Mutating an antibody against the XerC core-binding domain

The target is the core-binding domain of the tyrosine recombinase XerC from Lactobacillus delbrueckii subsp. bulgaricus. The site is largely helical and mixes charged and hydrophobic side chains.

Target sequence: MTLEEQFLSYLKNERSYSPKTVLAYQKDLAAAKKFWQENGGFPGWDQISRRDLEIYLLATGQKLASSTLSRKLSSLKSFYRFLT

Starting antibody Fv: VH: EVQLVESGGGLVQPGGSLRLSCAASGFDISGSYMNWVRQAPGKGLEWVGEIYLFGLRSTTHYAESVKGRFTISRDDSKNSLYLQMNSLKTEDTAVYYCARMDESKVMDPGPGKEPDPWGQGTTVTVSS VL: DIVMTQTPLSLSVTPGQPASISCKSSQSLVNLLGKSDLNWVLQKPGQSPQRLIYEASNRASGVPDRFSGSGSGTDFTLKISRVEAEDVGVYYCMQSLSGRTFGQGTKLEIK

Co-folded model of the target and the binder:
């Protein structure tokens, strides 16, 4: 099982998140991974640096905290909290 | 053993050009955040710029004092970092260091990272 | 355009006594992950610089535990609990949030 699959299963089965919420988080992780894959390759979740995350968030949200960025940051933070 | 060795320093006239090299051993520069830092005689440290790999794409960032005049590059096949210095000024006189100064990883921000290696420096003197 | 200000610029310490160096930044160094991008660097006489502390409080590998960093945002402190002769040199704070900027340096001497 991938780390994404383990996390999404945890949200569904242990945290009882709604299917809509699980799907939203799944799409957020997929979008981040796709961004890195298309911009030089994905090094693995354990190799992502603060700078790599900053580059993704700037590219996706045109920088600056906005309501559109808030959910994406929350899903990534929740994912990394689960991994550690 | 991790090592960085700078070379290419020397005496050059104002307006001239010089190319510094930094040979790395014991690690691959391609996956690292590499930096140039300088120290003028009797002065403190001044960051010059950085180069790092985001996937296959190199990204550079420079101090305002050198932007447009200096260019950082690397050659992964030689595991070497370069600083091309153009339009040199007397205030560019300094010892130039290369250094690996990695960023924290999201999953591993704590202690236990290897020390940041710095080179011994190479001296650039810009004088008439 | 982040300015780093260190105090004091010079410090003379009796061996075995503590030392403390302050660093202020012109703007918050808190990154997107909630960590402060503040580093402490030591340059010993005749040697290349070495990083002692990263993310305000984390010691680099091989750095003795008598060195500790604290603070967040704009105000930071480096403490040496018991100064030893080998600790002489110039201490710099360095922000790494946007490019890098060094403070003026604090020269530590043994009296």
């Amino acid at each position: 099982m991938t780390l994404e699959e383990q996390f999404l299963s945890y949200l569904k089965n242990e945290r009882s998140y709604s299917p809509k919420t699980v799907l939203a988080y799944q799409k957020d992780l997929a979008a981040a991974k796709k961004f890195w894959q298309e911009n030089g390759g994905f090094p693995g979740w354990d190799q992502i640096s603060r700078r790599d995350l900053e580059i993704y968030l700037l590219a996706t949200g045109q920088k600056l905290a906005s309501s559109t960025l808030s959910r994406k940051l929350s899903s990534l933070k929740s994912f990394y909290r689960f991994l550690t | 053993e991790v090592q960085l060795v700078e070379s290419g320093g020397g005496l050059v006239q104002p307006g001239g050009s010089l190319r510094l090299s930094c040979a790395a051993s014991g690690f691959d520069i391609s996956g690292s955040y590499m930096n140039w830092v300088r120290q003028a005689p009797g002065k403190g440290l001044e960051w010059v710029g950085e180069i790092y790999l985001f996937g296959l794409r190199s990204t550079t960032h420079y101090a305002e004092s050198v932007k447009g005049r200096f260019t950082i590059s690397r050659d992964d096949s030689k595991n070497s970092l370069y600083l091309q210095m153009n339009s040199l000024k007397t205030e560019d006189t300094a010892v130039y260091y290369c250094a690996r100064m990695d960023e924290s990883k999201v999953m591993d921000p704590g202690p236990g990272k290897e020390p940041d290696p710095w080179g011994q420096g190479t001296t650039v003197t810009v004088s008439s | 355009d982040i300015v780093m200000t260190q105090t004091p610029l010079s410090l003379s310490v009796t061996p075995g006594q503590p030392a403390s160096i302050s660093c202020k930044s012109s703007q918050s160094l808190v990154n997107l992950l909630g960590k402060s991008d503040l580093n402490w660097v030591l340059q010993k006489p005749g040697q290349s610089p070495q990083r002692l502390i990263y993310e305000a409080s984390n010691r680099a590998s091989g750095v003795p535990d008598r060195f500790s960093g604290s603070g967040s945002g704009t105000d930071f402190t480096l403490k040496i609990s018991r100064v030893e002769a080998e600790d002489v040199g110039v201490y710099y704070c360095m922000q790494s949030l946007s490019g890098r900027t060094f403070g003026q340096g604090t020269k530590l001497e043994i009296k």

Numbering is sequential along each chain. All structures and outcomes come from computation, not experiment. Each design is compared with its parent, the best design so far.

What happens on mutating heavy-chain tyrosine 52 to arginine (CDR-H2) and methionine 107 to alanine (CDR-H3)?

Result: The modelled interface improves, and this becomes the parent. Position 52 trades packing against target Arg51 and Ile55 for a salt bridge to Asp52. The small alanine keeps target Tyr80 but loses Asp46 and Leu83. Charge pairing may help, but the mutations arrive together, so neither earns sole credit.

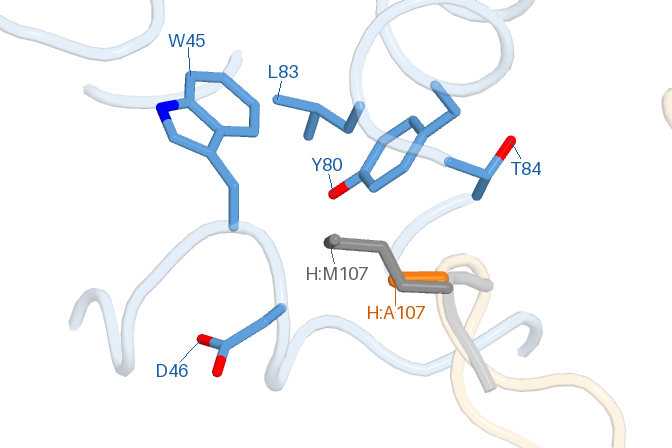
Heavy-chain methionine 107 to alanine near target Asp46, Tyr80 and Leu83, with the old side chain gray, the new orange and the target blue. In every panel, a dashed line is a polar contact in that particular model; the text follows the consensus of the predictions, so the two can differ.

How does heavy-chain arginine 57 to lysine (CDR-H2) fare?

Result: It comes out about level and is not kept. Both positive side chains hydrogen-bond to the backbone of target Gln37 and touch Gly40, which may make them interchangeable.

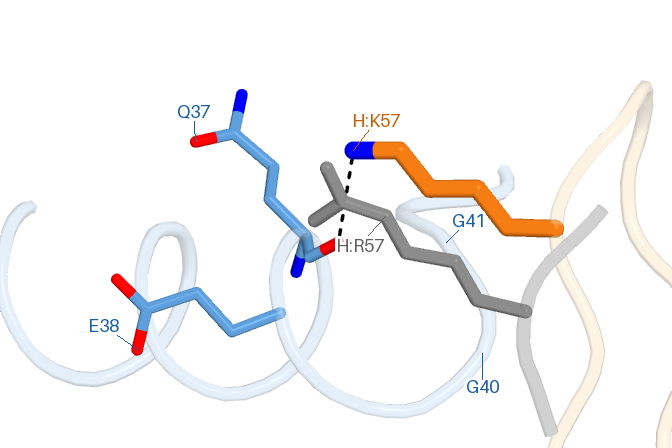
Heavy-chain arginine 57 to lysine near target Gln37, Gly40 and Gly41.

What about heavy-chain glycine 55 to tyrosine (CDR-H2) with light-chain leucine 32 to tyrosine (CDR-L1)?

Result: The pair is predicted to diminish binding and is dropped. Heavy-chain Tyr55 lies against the target's Gly40 loop, which glycine only grazed. Light-chain Tyr32 keeps target Leu57 but exchanges Glu54 and Leu73 for Leu58 and Leu69. Either ring may be too bulky.

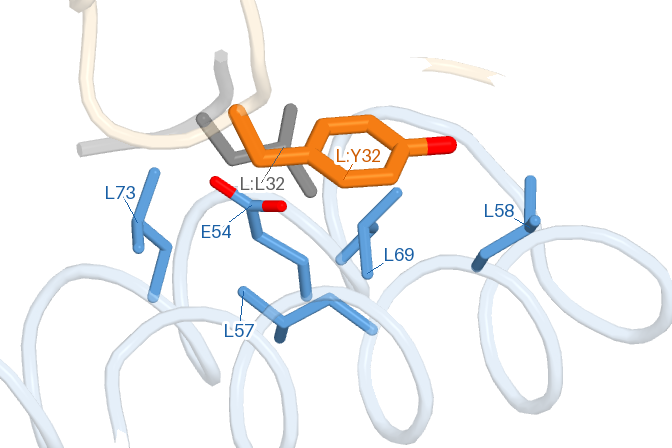
Light-chain leucine 32 to tyrosine near target Glu54, Leu57 and Leu58.

What follows from heavy-chain serine 58 to proline (CDR-H2) and valine 106 to leucine (CDR-H3)?

Result: The prediction hardly moves, so the parent stays. Position 58 has no lasting contact either way. Leucine retains valine's backbone hydrogen bond to target Ile48 and its packing against Leu53 and Tyr80, and also reaches Arg50.

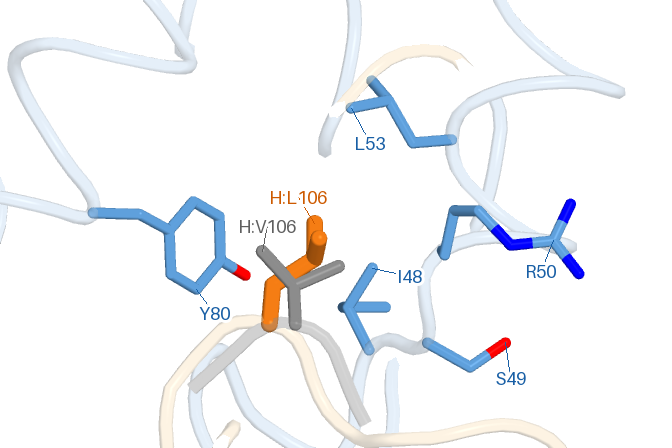
Heavy-chain valine 106 to leucine near target Ile48, Leu53 and Tyr80.

How do heavy-chain arginine 52 to tyrosine and alanine 107 to isoleucine compare?

Result: Together they are predicted to be harmless, and are not kept. The pose shifts, tyrosine leans on target Arg51 instead of bridging to Asp52, and isoleucine reaches Asp46 besides Tyr80. Packing may offset the lost charge pair.

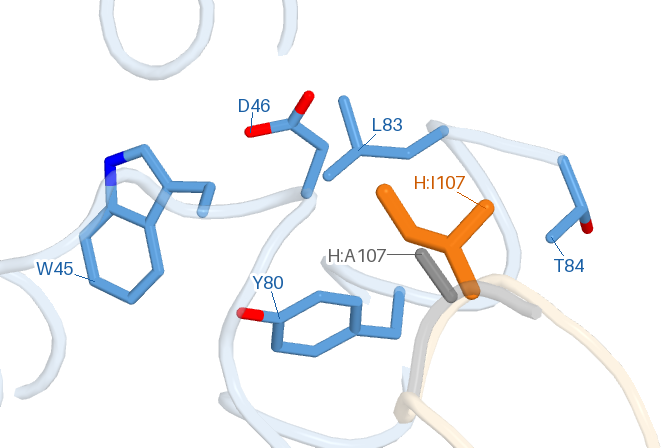
Heavy-chain alanine 107 to isoleucine near target Asp46 and Tyr80.

What does heavy-chain arginine 52 to lysine do?

Result: The design roughly ties with the parent, which stays. Lysine, also positive, preserves the salt bridge to target Asp52.

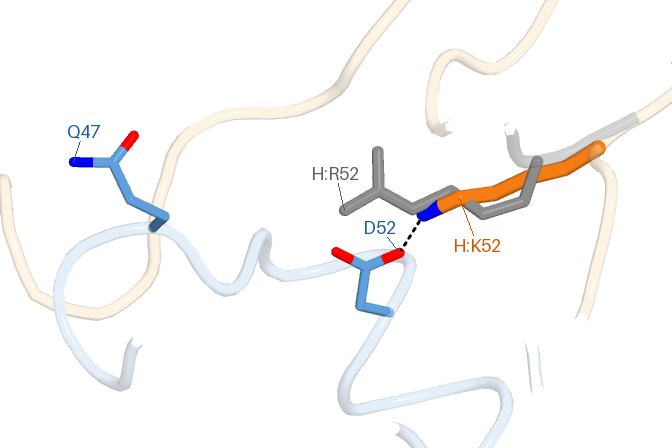
Heavy-chain arginine 52 to lysine near target Gln47 and Asp52.

And heavy-chain alanine 107 to methionine?

Result: This reversal is predicted to be neutral and is not kept. Methionine adds target Asp46, Leu83 and Thr84 to the Tyr80 contact without benefit. Alanine alone therefore seems unlikely to explain the first design's gain.

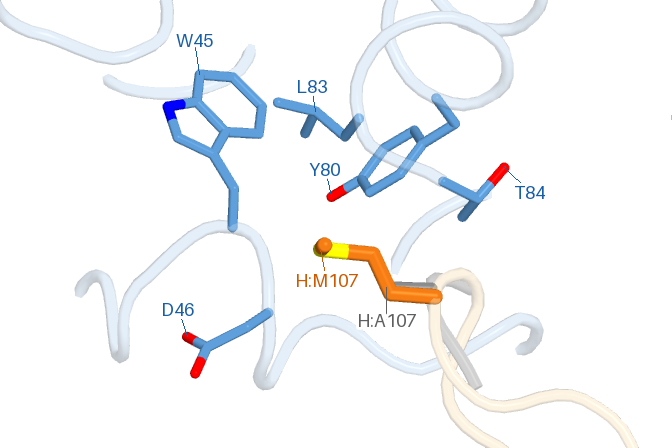
Heavy-chain alanine 107 to methionine near target Tyr80, Leu83 and Thr84.

What comes of heavy-chain glycine 31 to serine (CDR-H1) with valine 106 to leucine?

Result: The modelled interface is about as good, and the parent remains. Neither residue at 31 engages the target steadily, while leucine again adds contact with target Arg50.

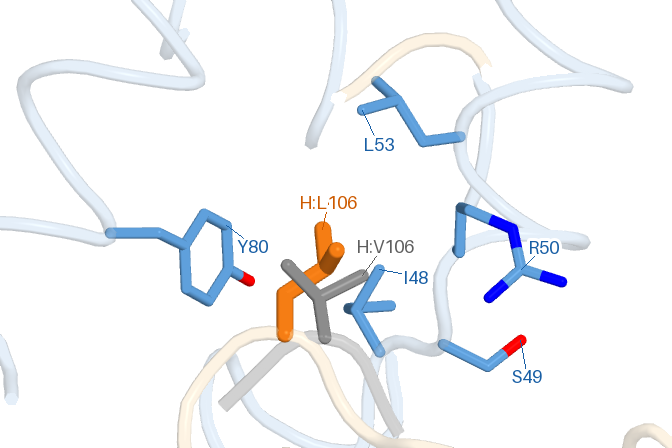
Heavy-chain valine 106 to leucine near target Arg50, Leu53 and Tyr80.

How does light-chain leucine 33 to phenylalanine (CDR-L1) perform?

Result: It comes out slightly behind in the prediction and is dropped. The ring keeps target Arg50 and Lys77 and adds Leu53, but light-chain Leu32 loses target Leu73, possibly through crowding.

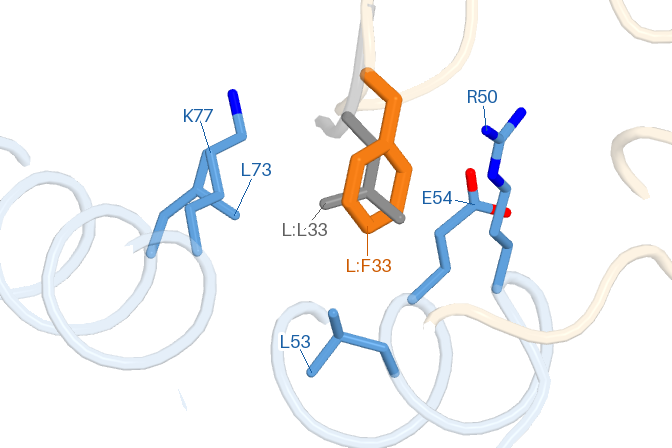
Light-chain leucine 33 to phenylalanine near target Arg50, Leu53 and Lys77.

What if heavy-chain glycine 31 to serine, glycine 55 to proline and serine 104 to alanine (CDR-H3) accompany light-chain serine 98 to isoleucine (CDR-L3)?

Result: Predicted binding is essentially unchanged, and none is kept. Proline meets target Phe35, Trp36, Asp52 and Ile55, perhaps offsetting the salt bridges lost by heavy-chain Glu50 and Arg52. Alanine retains the hydrogen bond to target Arg50, which needs only backbone atoms. The other two positions make no stable contact.

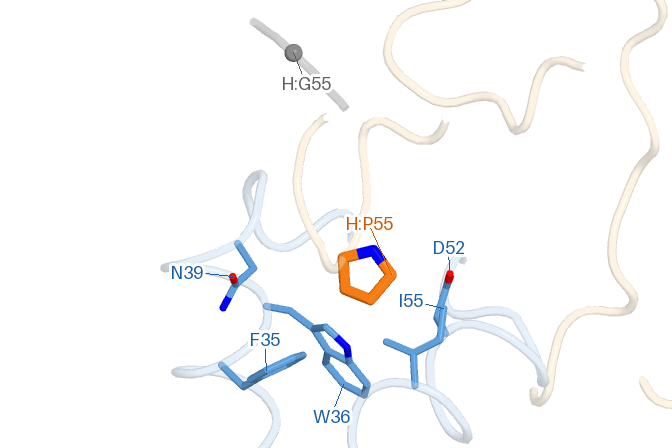
Heavy-chain glycine 55 to proline near target Phe35, Trp36 and Ile55, with the old binder overlaid on the new pose.

What about heavy-chain arginine 52 to tyrosine with light-chain lysine 35 to aspartate (CDR-L1)?

Result: The design comes out about even, leaving the parent in place. Tyrosine touches target Ile55 and forfeits the Asp52 salt bridge, while aspartate, unlike lysine, pairs with target Arg50. One bridge may compensate for the other.

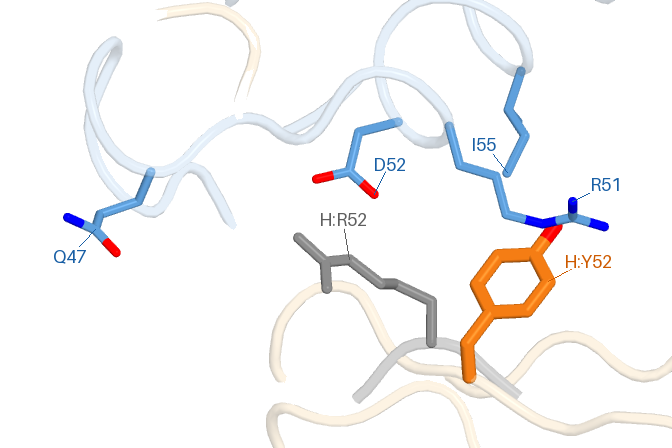
Heavy-chain arginine 52 to tyrosine near target Asp52 and Ile55.

What does heavy-chain valine 106 to leucine do alone?

Result: It is predicted to be harmless and is not kept. Leucine again reaches target Arg50, while the pose shifts and salt bridges to target Arg51 and Asp52 disappear.

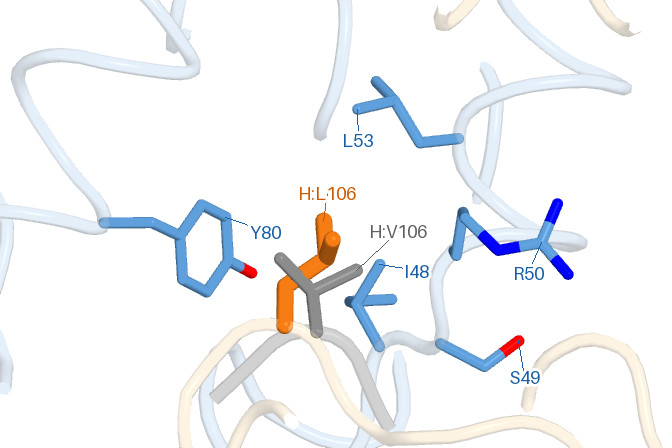
Heavy-chain valine 106 to leucine near target Ile48, Ser49 and Arg50.

What happens when heavy-chain serine 58 to proline, valine 106 to leucine and glutamate 114 to leucine (CDR-H3) join light-chain asparagine 31 to threonine (CDR-L1)?

Result: The combination is predicted to boost binding greatly and becomes the parent. Threonine hydrogen-bonds to target Glu54, which asparagine only brushed. Heavy-chain Leu106 adds target Arg50, and positions 58 and 114 lack steady contacts. Since the first two mutations were neutral together, the gain probably requires at least one of the other two.

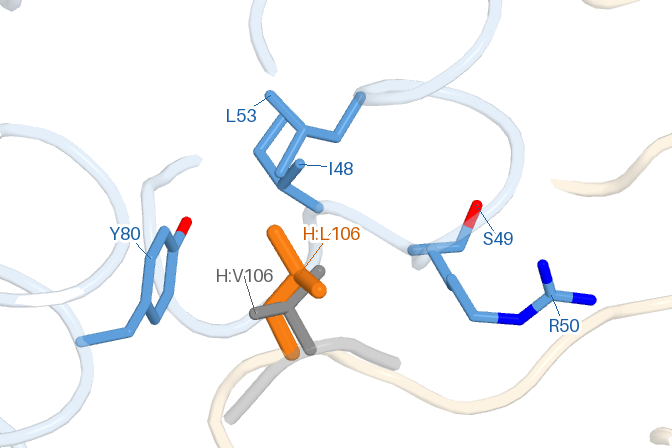
Heavy-chain valine 106 to leucine near target Ile48, Arg50 and Tyr80.

How does light-chain leucine 33 to valine fare?

Result: Little changes in the prediction, so leucine stays. The shorter valine keeps target Arg50 but loses Leu53. Light-chain Thr31 also loses its hydrogen bond, suggesting that this bond alone does not explain the preceding gain.

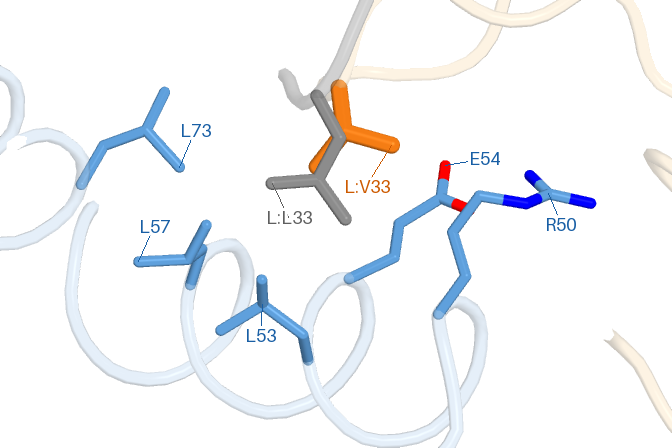
Light-chain leucine 33 to valine near target Arg50 and Leu53.

What follows from heavy-chain proline 111 to threonine (CDR-H3)?

Result: The mutation is predicted to be helpful and is kept. Neither residue steadily touches the target, so contacts do not explain it. Removing proline's backbone constraint might let the loop settle differently.

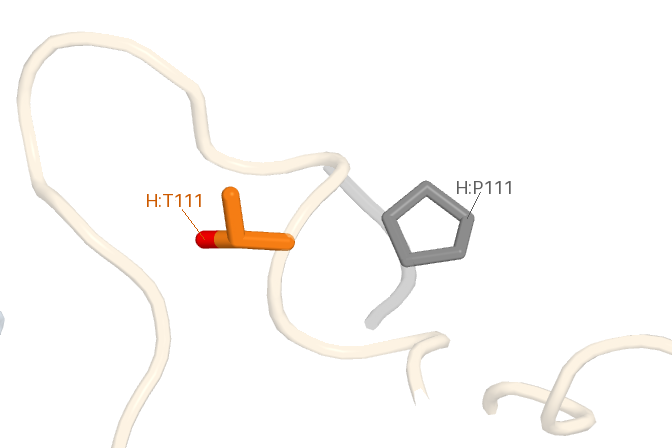
Heavy-chain proline 111 to threonine, with the old binder overlaid on the new pose and no target residue near enough to draw.

This last design is the best overall, far ahead of the start in the prediction, with moderate confidence in its modelled interface. It carries heavy-chain Arg52, Pro58, Leu106, Ala107, Thr111 and Leu114, plus light-chain Thr31.

Final sequence: VH: EVQLVESGGGLVQPGGSLRLSCAASGFDISGSYMNWVRQAPGKGLEWVGEIRLFGLRPTTHYAESVKGRFTISRDDSKNSLYLQMNSLKTEDTAVYYCARMDESKLADPGTGKLPDPWGQGTTVTVSS VL: DIVMTQTPLSLSVTPGQPASISCKSSQSLVTLLGKSDLNWVLQKPGQSPQRLIYEASNRASGVPDRFSGSGSGTDFTLKISRVEAEDVGVYYCMQSLSGRTFGQGTKLEIK

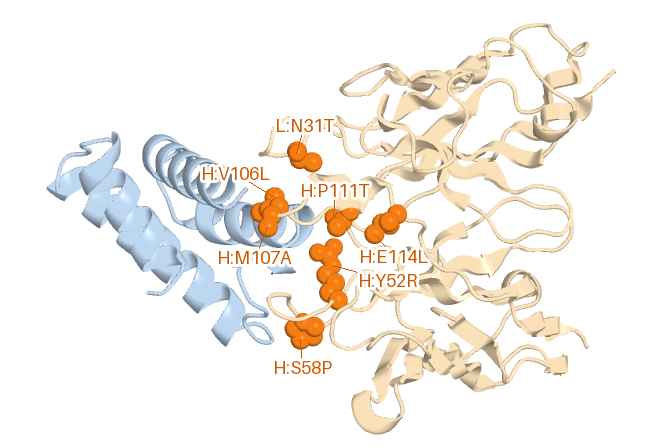
The final complex, with the target pale blue, the binder pale orange and side chains that differ from the start as orange spheres.

The predictions favor a binder that surrounds the target's adjacent arginines with acidic side chains: heavy-chain Glu103 and light-chain Asp37 and Glu55 for target Arg50, and heavy-chain Glu50 for target Arg51. Heavy-chain positions 104 and 106 supply backbone hydrogen bonds, with valine or leucine at 106 covering target Leu53 and Tyr80. Heavy-chain 107 accepts small or larger hydrophobic residues, and a positive charge at 52 seems optional.

They also favor aliphatic residues at light-chain 32 and 33, threonine at heavy-chain 111, and the combination that includes light-chain Thr31 and heavy-chain Leu114. They disfavor paired tyrosines at heavy-chain 55 and light-chain 32 and, slightly, phenylalanine at light-chain 33.